On the target face considered here, the most distinctive feature is a phenylalanine exposed on a strand, where two arms of the antibody heavy chain meet it. The target is the putative septation protein SpoVG, a bacterial protein whose name comes from sporulation. The binder is an antibody Fv, a paired heavy and light chain. All structures and binding changes described here were computed, and no measurement has confirmed them.

Target sequence: MEVTDVRLRRVNTDGRMRAIASITLDHEFVVHDIRVIDGNNGLFVAMPSKRTPDGEFRDITHPINSSTRGKIQDAVLNEYHRLGDTEALEFEEAGAS

Starting binder, heavy and light chains: VH: QVQLVQSGAEVKKPGSSVKVSCKASGGRIYEYIISWVRQAPGQGLEWMGWIALQYGRKNYAQKFQGRVIITADESSNTAYMELNSLKSEDTAVYYCAKQARYYSARLDYVIFGDFQIWGQGTMVTVSS VL: DIVLTQTPLSLPVSLGDQASISCRSSQSLLDDDDDNLLHWYLQKPGQSPKLLIYKISNRASGVPDRFSGSGSGTDFTLKISRVEAEDLGVYFCSQVDDDSLVTFGAGTKLELK

Modelled complex:
Amino acid sequence: MEVTDVRLRRVNTDGRMRAIASITLDHEFVVHDIRVIDGNNGLFVAMPSKRTPDGEFRDITHPINSSTRGKIQDAVLNEYHRLGDTEALEFEEAGAS
Amino acid sequence: QVQLVQSGAEVKKPGSSVKVSCKASGGRIYEYIISWVRQAPGQGLEWMGWIALQYGRKNYAQKFQGRVIITADESSNTAYMELNSLKSEDTAVYYCAKQARYYSARLDYVIFGDFQIWGQGTMVTVSS
Amino acid sequence: DIVLTQTPLSLPVSLGDQASISCRSSQSLLDDDDDNLLHWYLQKPGQSPKLLIYKISNRASGVPDRFSGSGSGTDFTLKISRVEAEDLGVYFCSQVDDDSLVTFGAGTKLELK
Repeated sequence: MEVTDVRLRRVNTDGRMRAIASITLDHEFVVHDIRVIDGNNGLFVAMPSKRTPDGEFRDITHPINSSTRGKIQDAVLNEYHRLGDTEALEFEEAGAS
Repeated sequence: QVQLVQSGAEVKKPGSSVKVSCKASGGRIYEYIISWVRQAPGQGLEWMGWIALQYGRKNYAQKFQGRVIITADESSNTAYMELNSLKSEDTAVYYCAKQARYYSARLDYVIFGDFQIWGQGTMVTVSS
Repeated sequence: DIVLTQTPLSLPVSLGDQASISCRSSQSLLDDDDDNLLHWYLQKPGQSPKLLIYKISNRASGVPDRFSGSGSGTDFTLKISRVEAEDLGVYFCSQVDDDSLVTFGAGTKLELK
């Protein structure tokens, strides 16, 4: 299984969420509401979740092994950093003009 | 009905290591937050650390940093706690426990909660 | 690290008494949001601890309504309206902080006079 597309919007909040993303798997399946989280030990990726009737918060779509989680996380975080680099370059160009 | 079943009692010498297992049933350990908590004879509960495979994260109590390694094996549905450089003060019952997850609107993220399900405990005795 | 201080450490009772156990935190705990981080456990002799109250005041499944939890800020209380023999054991409070680090109180032993 391969991540074949990532669409990501960076966000700036007082909380720990830094981006919301969608991924496409094998060109055929899309997962929405994937989140980039700024944890104390670095960025990581959280899967779509909802509140259950017992008050807990559970993922509704998620990998079932660490290998697949790693593929998804790497794809999403690479795009997050690429967009950050693009924004930094655009800011520097604007400031020079 | 989620259950956590731990490995049997162990007797160890000072300076050695112990690795306690915690096998989950009724669900996939990949989806669980598993904590390790110990209790020395006649003493209170002491949290050691947790592993959360679903987030690719783990963390340890400051007291155990550098001595404890918490891992999990998805294929056997089992978590492990390894404690190195054992001392007589490490004599305790070691528990694994599954934690709840809650959403924090303030942090805009999941936080971990109460220990909902506990293993039966594993006695580790460190003596010369 | 957040320190939880339980009082009393030992609480002798007669069956049918009311009992009250205090847990104080070294820092304010946020309890009005989904960050209700204070929990209570009962450990009976020879057994693993069991969840009694989660998020300050919510009884775990199967816990009788004679148990109640309350509090806010730094001060939290577990009350038993009428102590029964099955309630004897050691009660622990615990908290989970923003980084999901956990601490426990030292415990309160509820025992017969």

Residues are numbered sequentially along each chain, not by an antibody scheme. The phenylalanine is target F44. In the starting model, heavy-chain Y55 and R57 (CDR-H2) and Y109 (CDR-H3) all lay against it. Further along CDR-H3, R101 paired with the target strand at E56 and F57 through its backbone. CDR-H1 covered the loop from H62 to N65, beside the helix that carries S66 and R69. The light chain contributed mainly acidic residues, with D34 near target R51 and D99 near R16 and N40. In each trial, a swap was made on the current lead, meaning the best-ranked design up to that point.

## Trial 1: heavy-chain position 30

The swap was Y to H at position 30 in CDR-H1. The tyrosine had lain across target P63, I64 and N65. Against the current lead, the histidine variant was predicted to underperform, so the starting design stayed in place. The model did not place H30 reliably. Histidine keeps a ring, but a smaller and more polar one, which probably covered this loop less well.

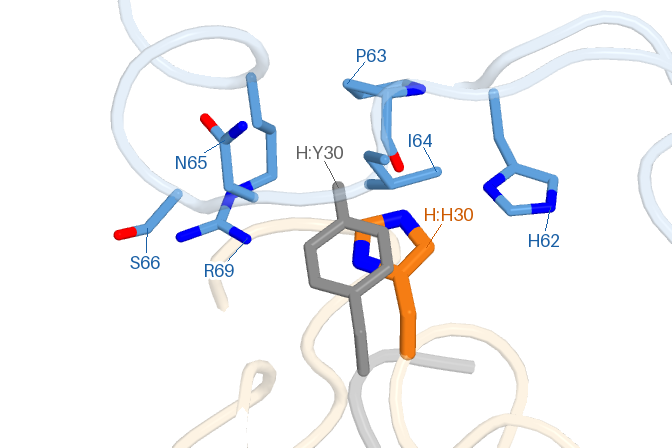
Heavy-chain Y to H at position 30, with the old side chain in gray, the new one in orange and target residues, including P63, I64 and N65, in blue. These views use one predicted model apiece and draw its polar contacts as dashes; the discussion ignores those that don't recur across predictions.

## Trial 2: heavy-chain position 55

The swap was Y to V at position 55 in CDR-H2, where the tyrosine had rested against target F44. Versus the current lead, the valine variant was probably the weaker binder by prediction, and the lead did not change. No dependable position was modelled for V55. Valine is hydrophobic but small and has no aromatic ring, so it likely offered F44 too little surface.

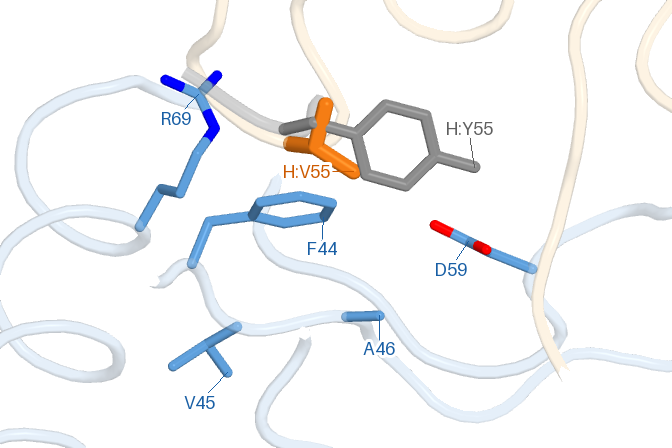
Heavy-chain Y to V at position 55, shown with target residues including F44, A46 and D59.

## Trial 3: heavy-chain position 54

The swap was Q to N at position 54 in CDR-H2. The glutamine had hydrogen-bonded to target D59. Following this swap, the binder was predicted to bind the target more tightly, and N54 was carried forward in a new lead. The asparagine kept the hydrogen bond to D59. Nearby, heavy-chain Y55 also came to rest on target A46, and heavy-chain R101 formed a salt bridge with D59. The shorter side chain may have let its neighbors settle closer, though the model shows only that these contacts appeared together.

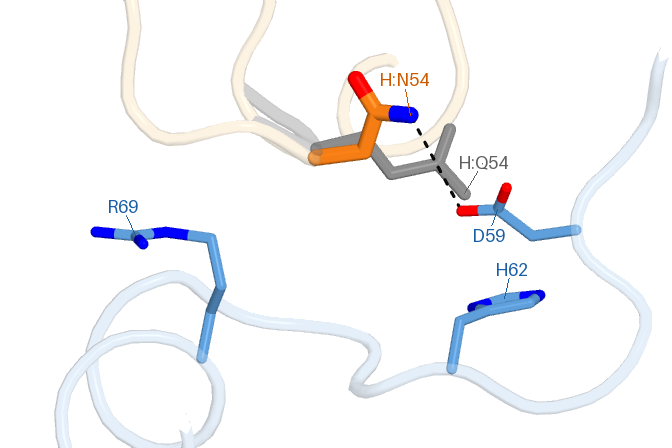
Heavy-chain Q to N at position 54, shown with target residues D59, H62 and R69.

## Trial 4: heavy-chain positions 55, 56 and 57

Three neighboring CDR-H2 residues were swapped together: Y to D at position 55, G to S at position 56 and R to K at position 57. Y55 had covered target F44 and A46, G56 had only grazed R69, and R57 had lain against F44. Against the current lead, the triple variant was predicted to underperform by a wide margin, and it was not adopted. None of the three new residues had a reliable modelled position. An acidic group facing F44 and A46 is a plausible cause, but the trial cannot separate the three swaps.

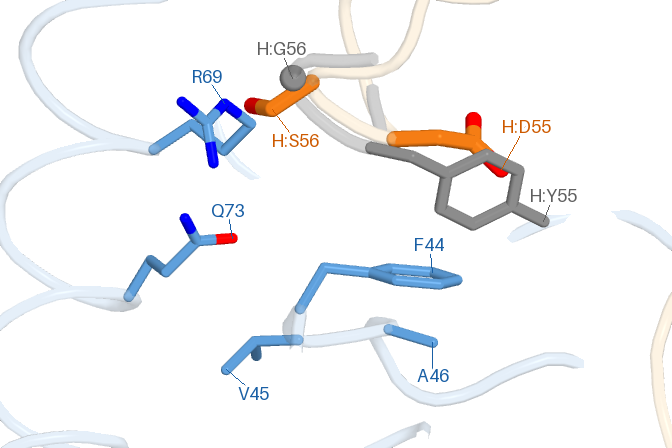
Heavy-chain Y to D at position 55 and G to S at position 56, laid onto the earlier design's pose, with target residues including F44, A46 and R69.

## Trial 5: heavy-chain positions 30, 31 and 53

This set combined Y to E at position 30, E to L at position 31 and L to E at position 53. In the lead, Y30 had covered target P63, I64, N65 and R69, E31 had touched H62, and the backbone of L53 had hydrogen-bonded to R69. Versus the current lead, this variant was probably the weaker binder by prediction, so the lead remained. E53 kept the backbone bond and added a salt bridge with R69, and L31 still met H62. E30, however, made only slight contact with H62, P63 and I64, and framework E74 lost its contacts with S66. New contacts elsewhere, including a salt bridge between heavy-chain K98 and target E56, evidently did not compensate. Loss of the aromatic ring at position 30 may have contributed, but the swaps were not tested singly.

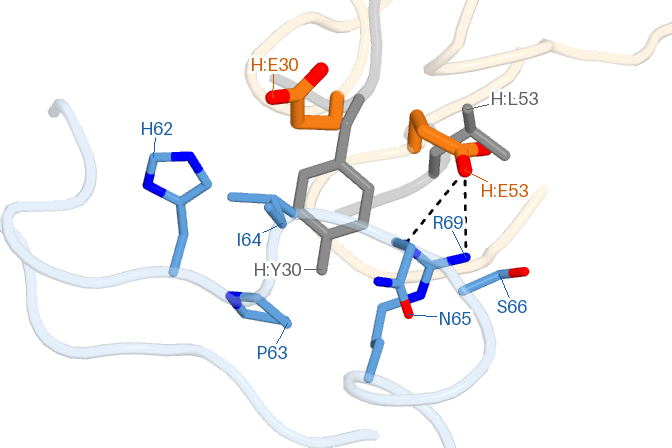
Heavy-chain Y to E at position 30 and L to E at position 53, shown with target residues including P63, I64 and R69.

## Trial 6: heavy-chain position 101

The swap was R to F at position 101 in CDR-H3. The arginine's backbone had hydrogen-bonded to target E56 and to the backbone of F57, while its side chain had formed a salt bridge with D59. Following this swap, the binder was predicted to bind the target far less tightly, and R101 was retained. F101 had no trustworthy modelled position. Phenylalanine carries no charge to pair with D59, which is the likeliest reason for so large a predicted loss.

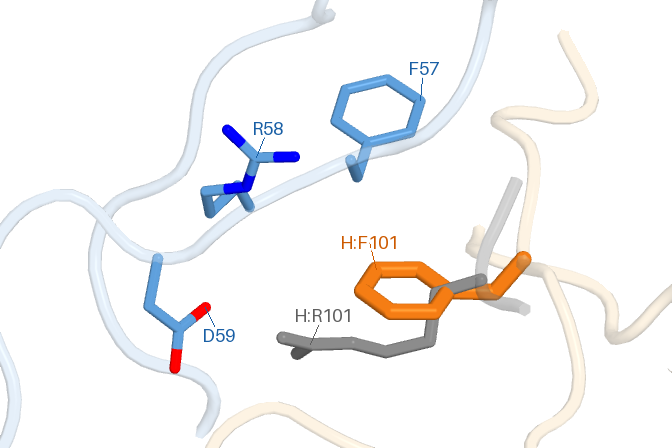
Heavy-chain R to F at position 101, shown with target residues F57, R58 and D59.

## Trial 7: heavy-chain position 103

The swap was Y to F at position 103 in CDR-H3, which removed only a hydroxyl group. The tyrosine had stacked its bulk against target F57. The phenylalanine variant was predicted to match the current lead, and the lead was kept. F103 held the same contact with F57. The hydroxyl had no listed partner in this lead, which probably explains why its loss mattered little.

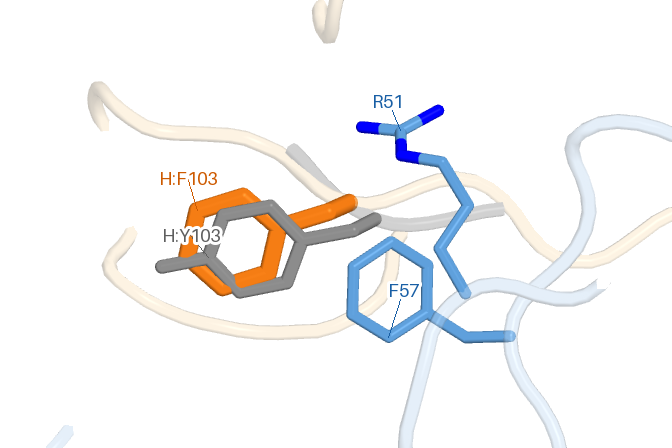
Heavy-chain Y to F at position 103, shown with target residues R51 and F57.

## Trial 8: heavy-chain position 110

The swap was V to D at position 110 in CDR-H3, where the valine had touched target F57. Versus the current lead, the aspartate variant was probably an equally good binder by prediction, and V110 stayed. D110 gave up F57 for a salt bridge with target R35. At the same time, heavy-chain R101 came near R35, placing two positive charges close together, and A100 lost its contact with E56. The gain and these costs may have roughly canceled.

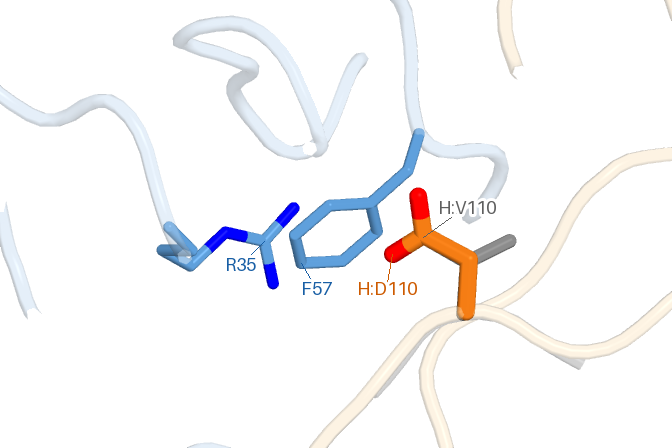
Heavy-chain V to D at position 110, shown with target residues R35 and F57.

## Trial 9: heavy-chain position 116

The swap was Q to D at position 116, at the end of CDR-H3. The glutamine had hydrogen-bonded to target E56. Following this swap, the binder was predicted to bind the target less tightly, and the lead was unchanged. D116 sat near E56, acid facing acid, and the likely repulsion offers a simple explanation. The backbone bond from R101 to E56 was also lost, as was the contact of Y109 with R16. New hydrogen bonds from N54 to R69 and from R101 to F57 did not offset the predicted loss.

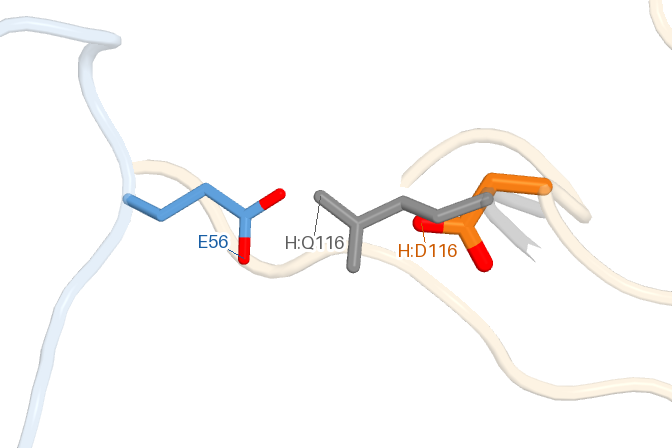
Heavy-chain Q to D at position 116, shown with target residue E56.

## Trial 10: heavy-chain position 30

The swap was Y to W at position 30, where the tyrosine had covered target P63, I64, N65 and R69. Against the current lead, the tryptophan variant was predicted to perform about equally, so Y30 was kept. W30 covered the same four residues, reached S66 and hydrogen-bonded to the backbone of P63. Meanwhile E74 lost its packing against S66, and Y109 its contact with R16. A large aromatic ring seems to suit this loop, with the extra size bringing no clear predicted benefit.

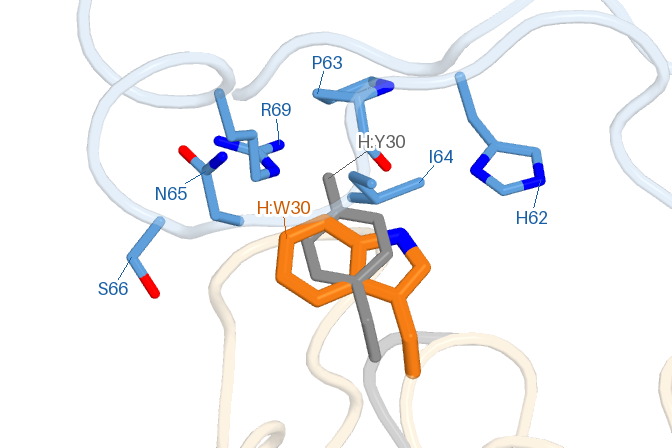
Heavy-chain Y to W at position 30, shown with target residues including P63, I64, S66 and R69.

## Trial 11: heavy-chain position 108

The swap was D to I at position 108 in CDR-H3, where the aspartate had lain against target M17. Versus the current lead, the isoleucine variant was probably an equally good binder by prediction, and D108 stayed. I108 touched both T13 and M17, a reasonable place for a hydrophobic side chain. Elsewhere, A100 lost contact with E56, and R101 exchanged its backbone bond to E56 for a side-chain bond to the backbone of F57. These shifts may have offset the added contact.

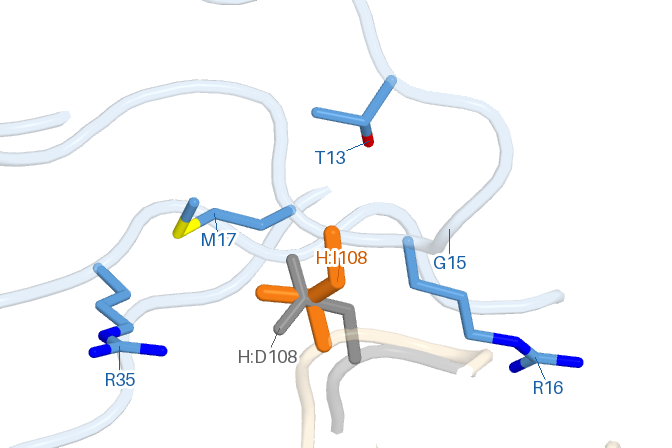
Heavy-chain D to I at position 108, shown with target residues including T13, R16 and M17.

## Trial 12: heavy-chain positions 54, 56 and 105

Three swaps were made together: N to P at position 54 and G to L at position 56, both in CDR-H2, and A to E at position 105 in CDR-H3. N54 had hydrogen-bonded to target D59, G56 had only grazed R69, and A105 had no steady target contact. Following this set, the binder was predicted to bind the target more tightly, and all three swaps entered the new lead. P54 gave up the bond to D59 and made only light contact with V45, D59 and R69. L56 now covered S66 and R69, while E105 still had no steady partner. Y30 shifted toward H62, losing P63 and N65. The new hydrophobic contact from L56 may have helped, but no single swap can be credited.

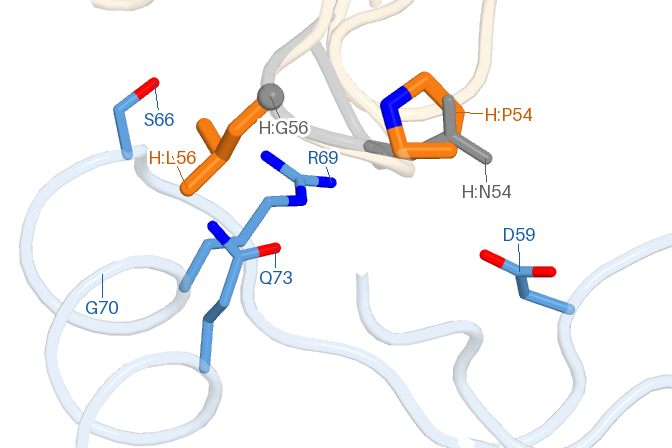
Heavy-chain N to P at position 54 and G to L at position 56, shown with target residues including D59, S66 and R69.

## Trial 13: heavy-chain positions 55, 56 and 116

This set combined Y to I at position 55, L to G at position 56 and Q to D at position 116. Y55 had covered target F44 and A46, L56 had covered S66 and R69, and Q116 had hydrogen-bonded to E56. Against the current lead, the variant was predicted to underperform by a wide margin, and it was set aside. None of the new residues was placed with confidence. The set removed an aromatic ring and a hydrophobic side chain and put an acid near E56; any of these could have contributed.

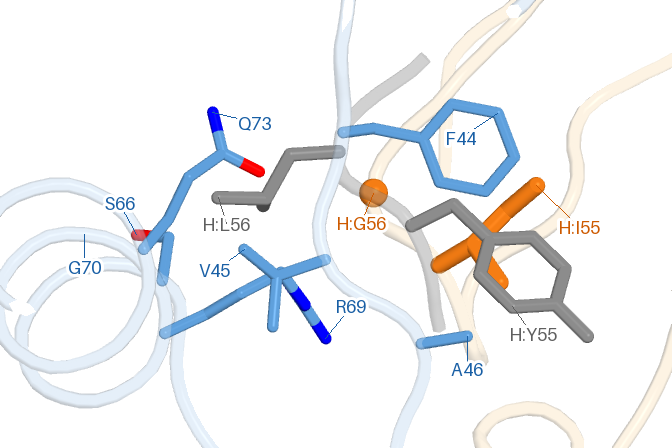
Heavy-chain Y to I at position 55 and L to G at position 56, shown with target residues including F44, A46, S66 and R69.

## Trial 14: heavy-chain position 57

The swap was R to W at position 57 in CDR-H2, where the arginine had lain against target F44. Versus the current lead, the tryptophan variant was probably the weaker binder by prediction, and R57 was retained. Yet W57 touched G39, N41 and F44 and hydrogen-bonded to N41, more than the arginine had done. The contacts do not explain this result.

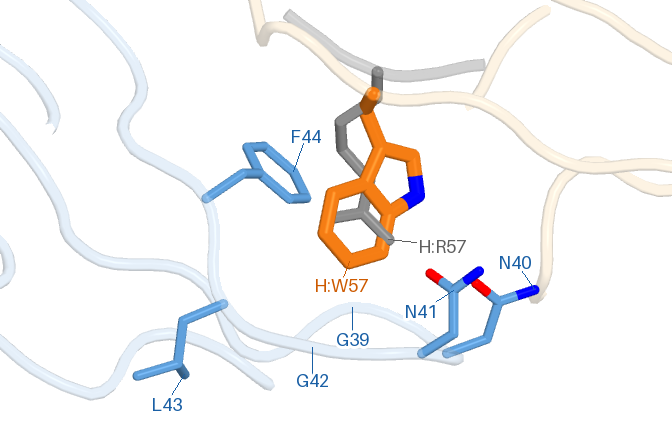
Heavy-chain R to W at position 57, shown with target residues including G39, N41 and F44.

## Trial 15: heavy-chain position 110

The swap was V to P at position 110 in CDR-H3, where the valine in this lead had only brushed target F57. Following this swap, the binder was predicted to bind the target far more tightly, and P110 joined the lead. The proline lay against I37 and F44, Y103 gained a hydrogen bond to R35, and Y109 reached G39. Some contacts were lost: heavy-chain E31 left H62, and light-chain D98 and D99 both lost their bonds to R16. Better hydrophobic cover over I37 and F44 probably outweighed them.

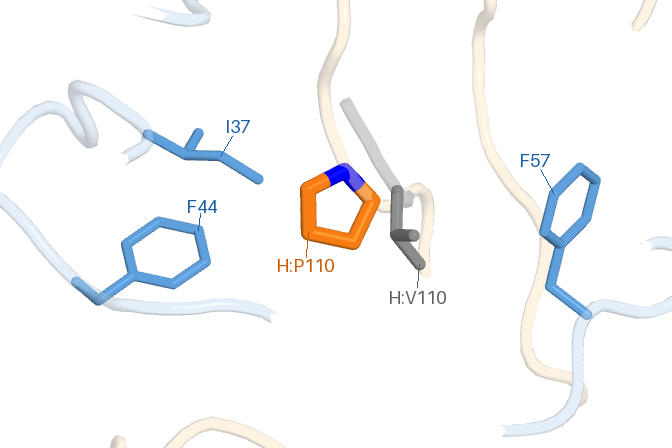
Heavy-chain V to P at position 110, shown with target residues I37, F44 and F57.

## Trial 16: heavy-chain position 53

The swap was L to P at position 53 in CDR-H2, where the backbone of the leucine had hydrogen-bonded to target R69. The proline variant was predicted to match the current lead, which therefore stayed as it was. P53 kept the backbone bond to R69, and L56 exchanged S66 for Q73. Since the listed contact did not depend on the leucine side chain, its replacement probably cost little.

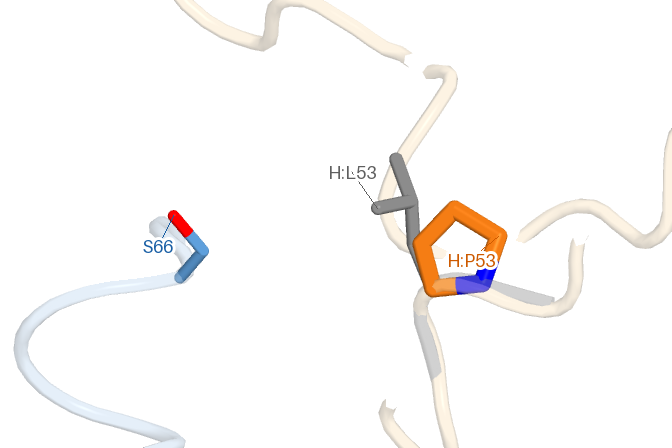
Heavy-chain L to P at position 53, shown with target residue S66.

## Final design

The best-ranked design was the lead from trial 15. It differed from the start at four heavy-chain positions, with P54, L56, E105 and P110, and was predicted to bind far more tightly than the starting binder.

Final binder, heavy and light chains: VH: QVQLVQSGAEVKKPGSSVKVSCKASGGRIYEYIISWVRQAPGQGLEWMGWIALPYLRKNYAQKFQGRVIITADESSNTAYMELNSLKSEDTAVYYCAKQARYYSERLDYPIFGDFQIWGQGTMVTVSS VL: DIVLTQTPLSLPVSLGDQASISCRSSQSLLDDDDDNLLHWYLQKPGQSPKLLIYKISNRASGVPDRFSGSGSGTDFTLKISRVEAEDLGVYFCSQVDDDSLVTFGAGTKLELK

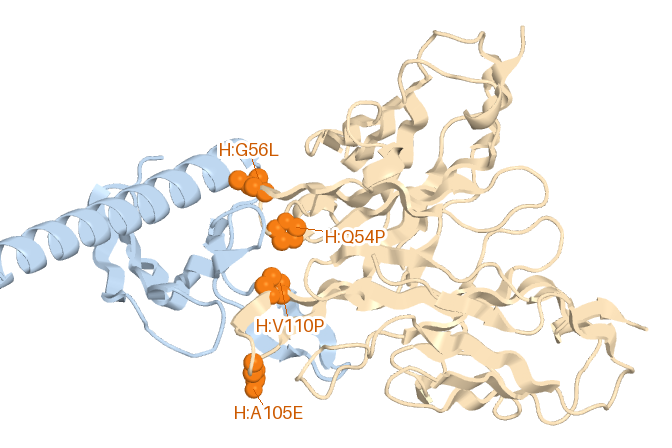
The whole final complex, with the target in pale blue, the binder in pale orange and the side chains that differ from the start as orange spheres.

## What this target wants from a binder

The predictions favor a heavy chain that covers target F44 with hydrophobic and aromatic side chains. Position 55 calls for tyrosine: valine alone was predicted to be weaker, and sets containing aspartate or isoleucine fared far worse. Position 110 favors proline, which also covers I37, whereas valine and aspartate ranked alike. At position 57, arginine was preferred to tryptophan for reasons the contacts leave open.

Position 101 needs arginine, whose charge can pair with D59; phenylalanine was heavily disfavored. Position 116 should keep an uncharged, hydrogen-bonding glutamine and avoid an acid near E56. Over the H62 to N65 loop, position 30 suits a large aromatic side chain, either tyrosine or tryptophan. Histidine was predicted to be weaker there, as was a set containing glutamate.

Near R69, leucine at position 56 looks useful, but it arrived together with P54 and E105, so its own share is unknown. Positions 53, 103 and 108 tolerated the single swaps tried. The freedom at position 103 was seen before Y103 gained its bond to R35, and so may not hold in the final design.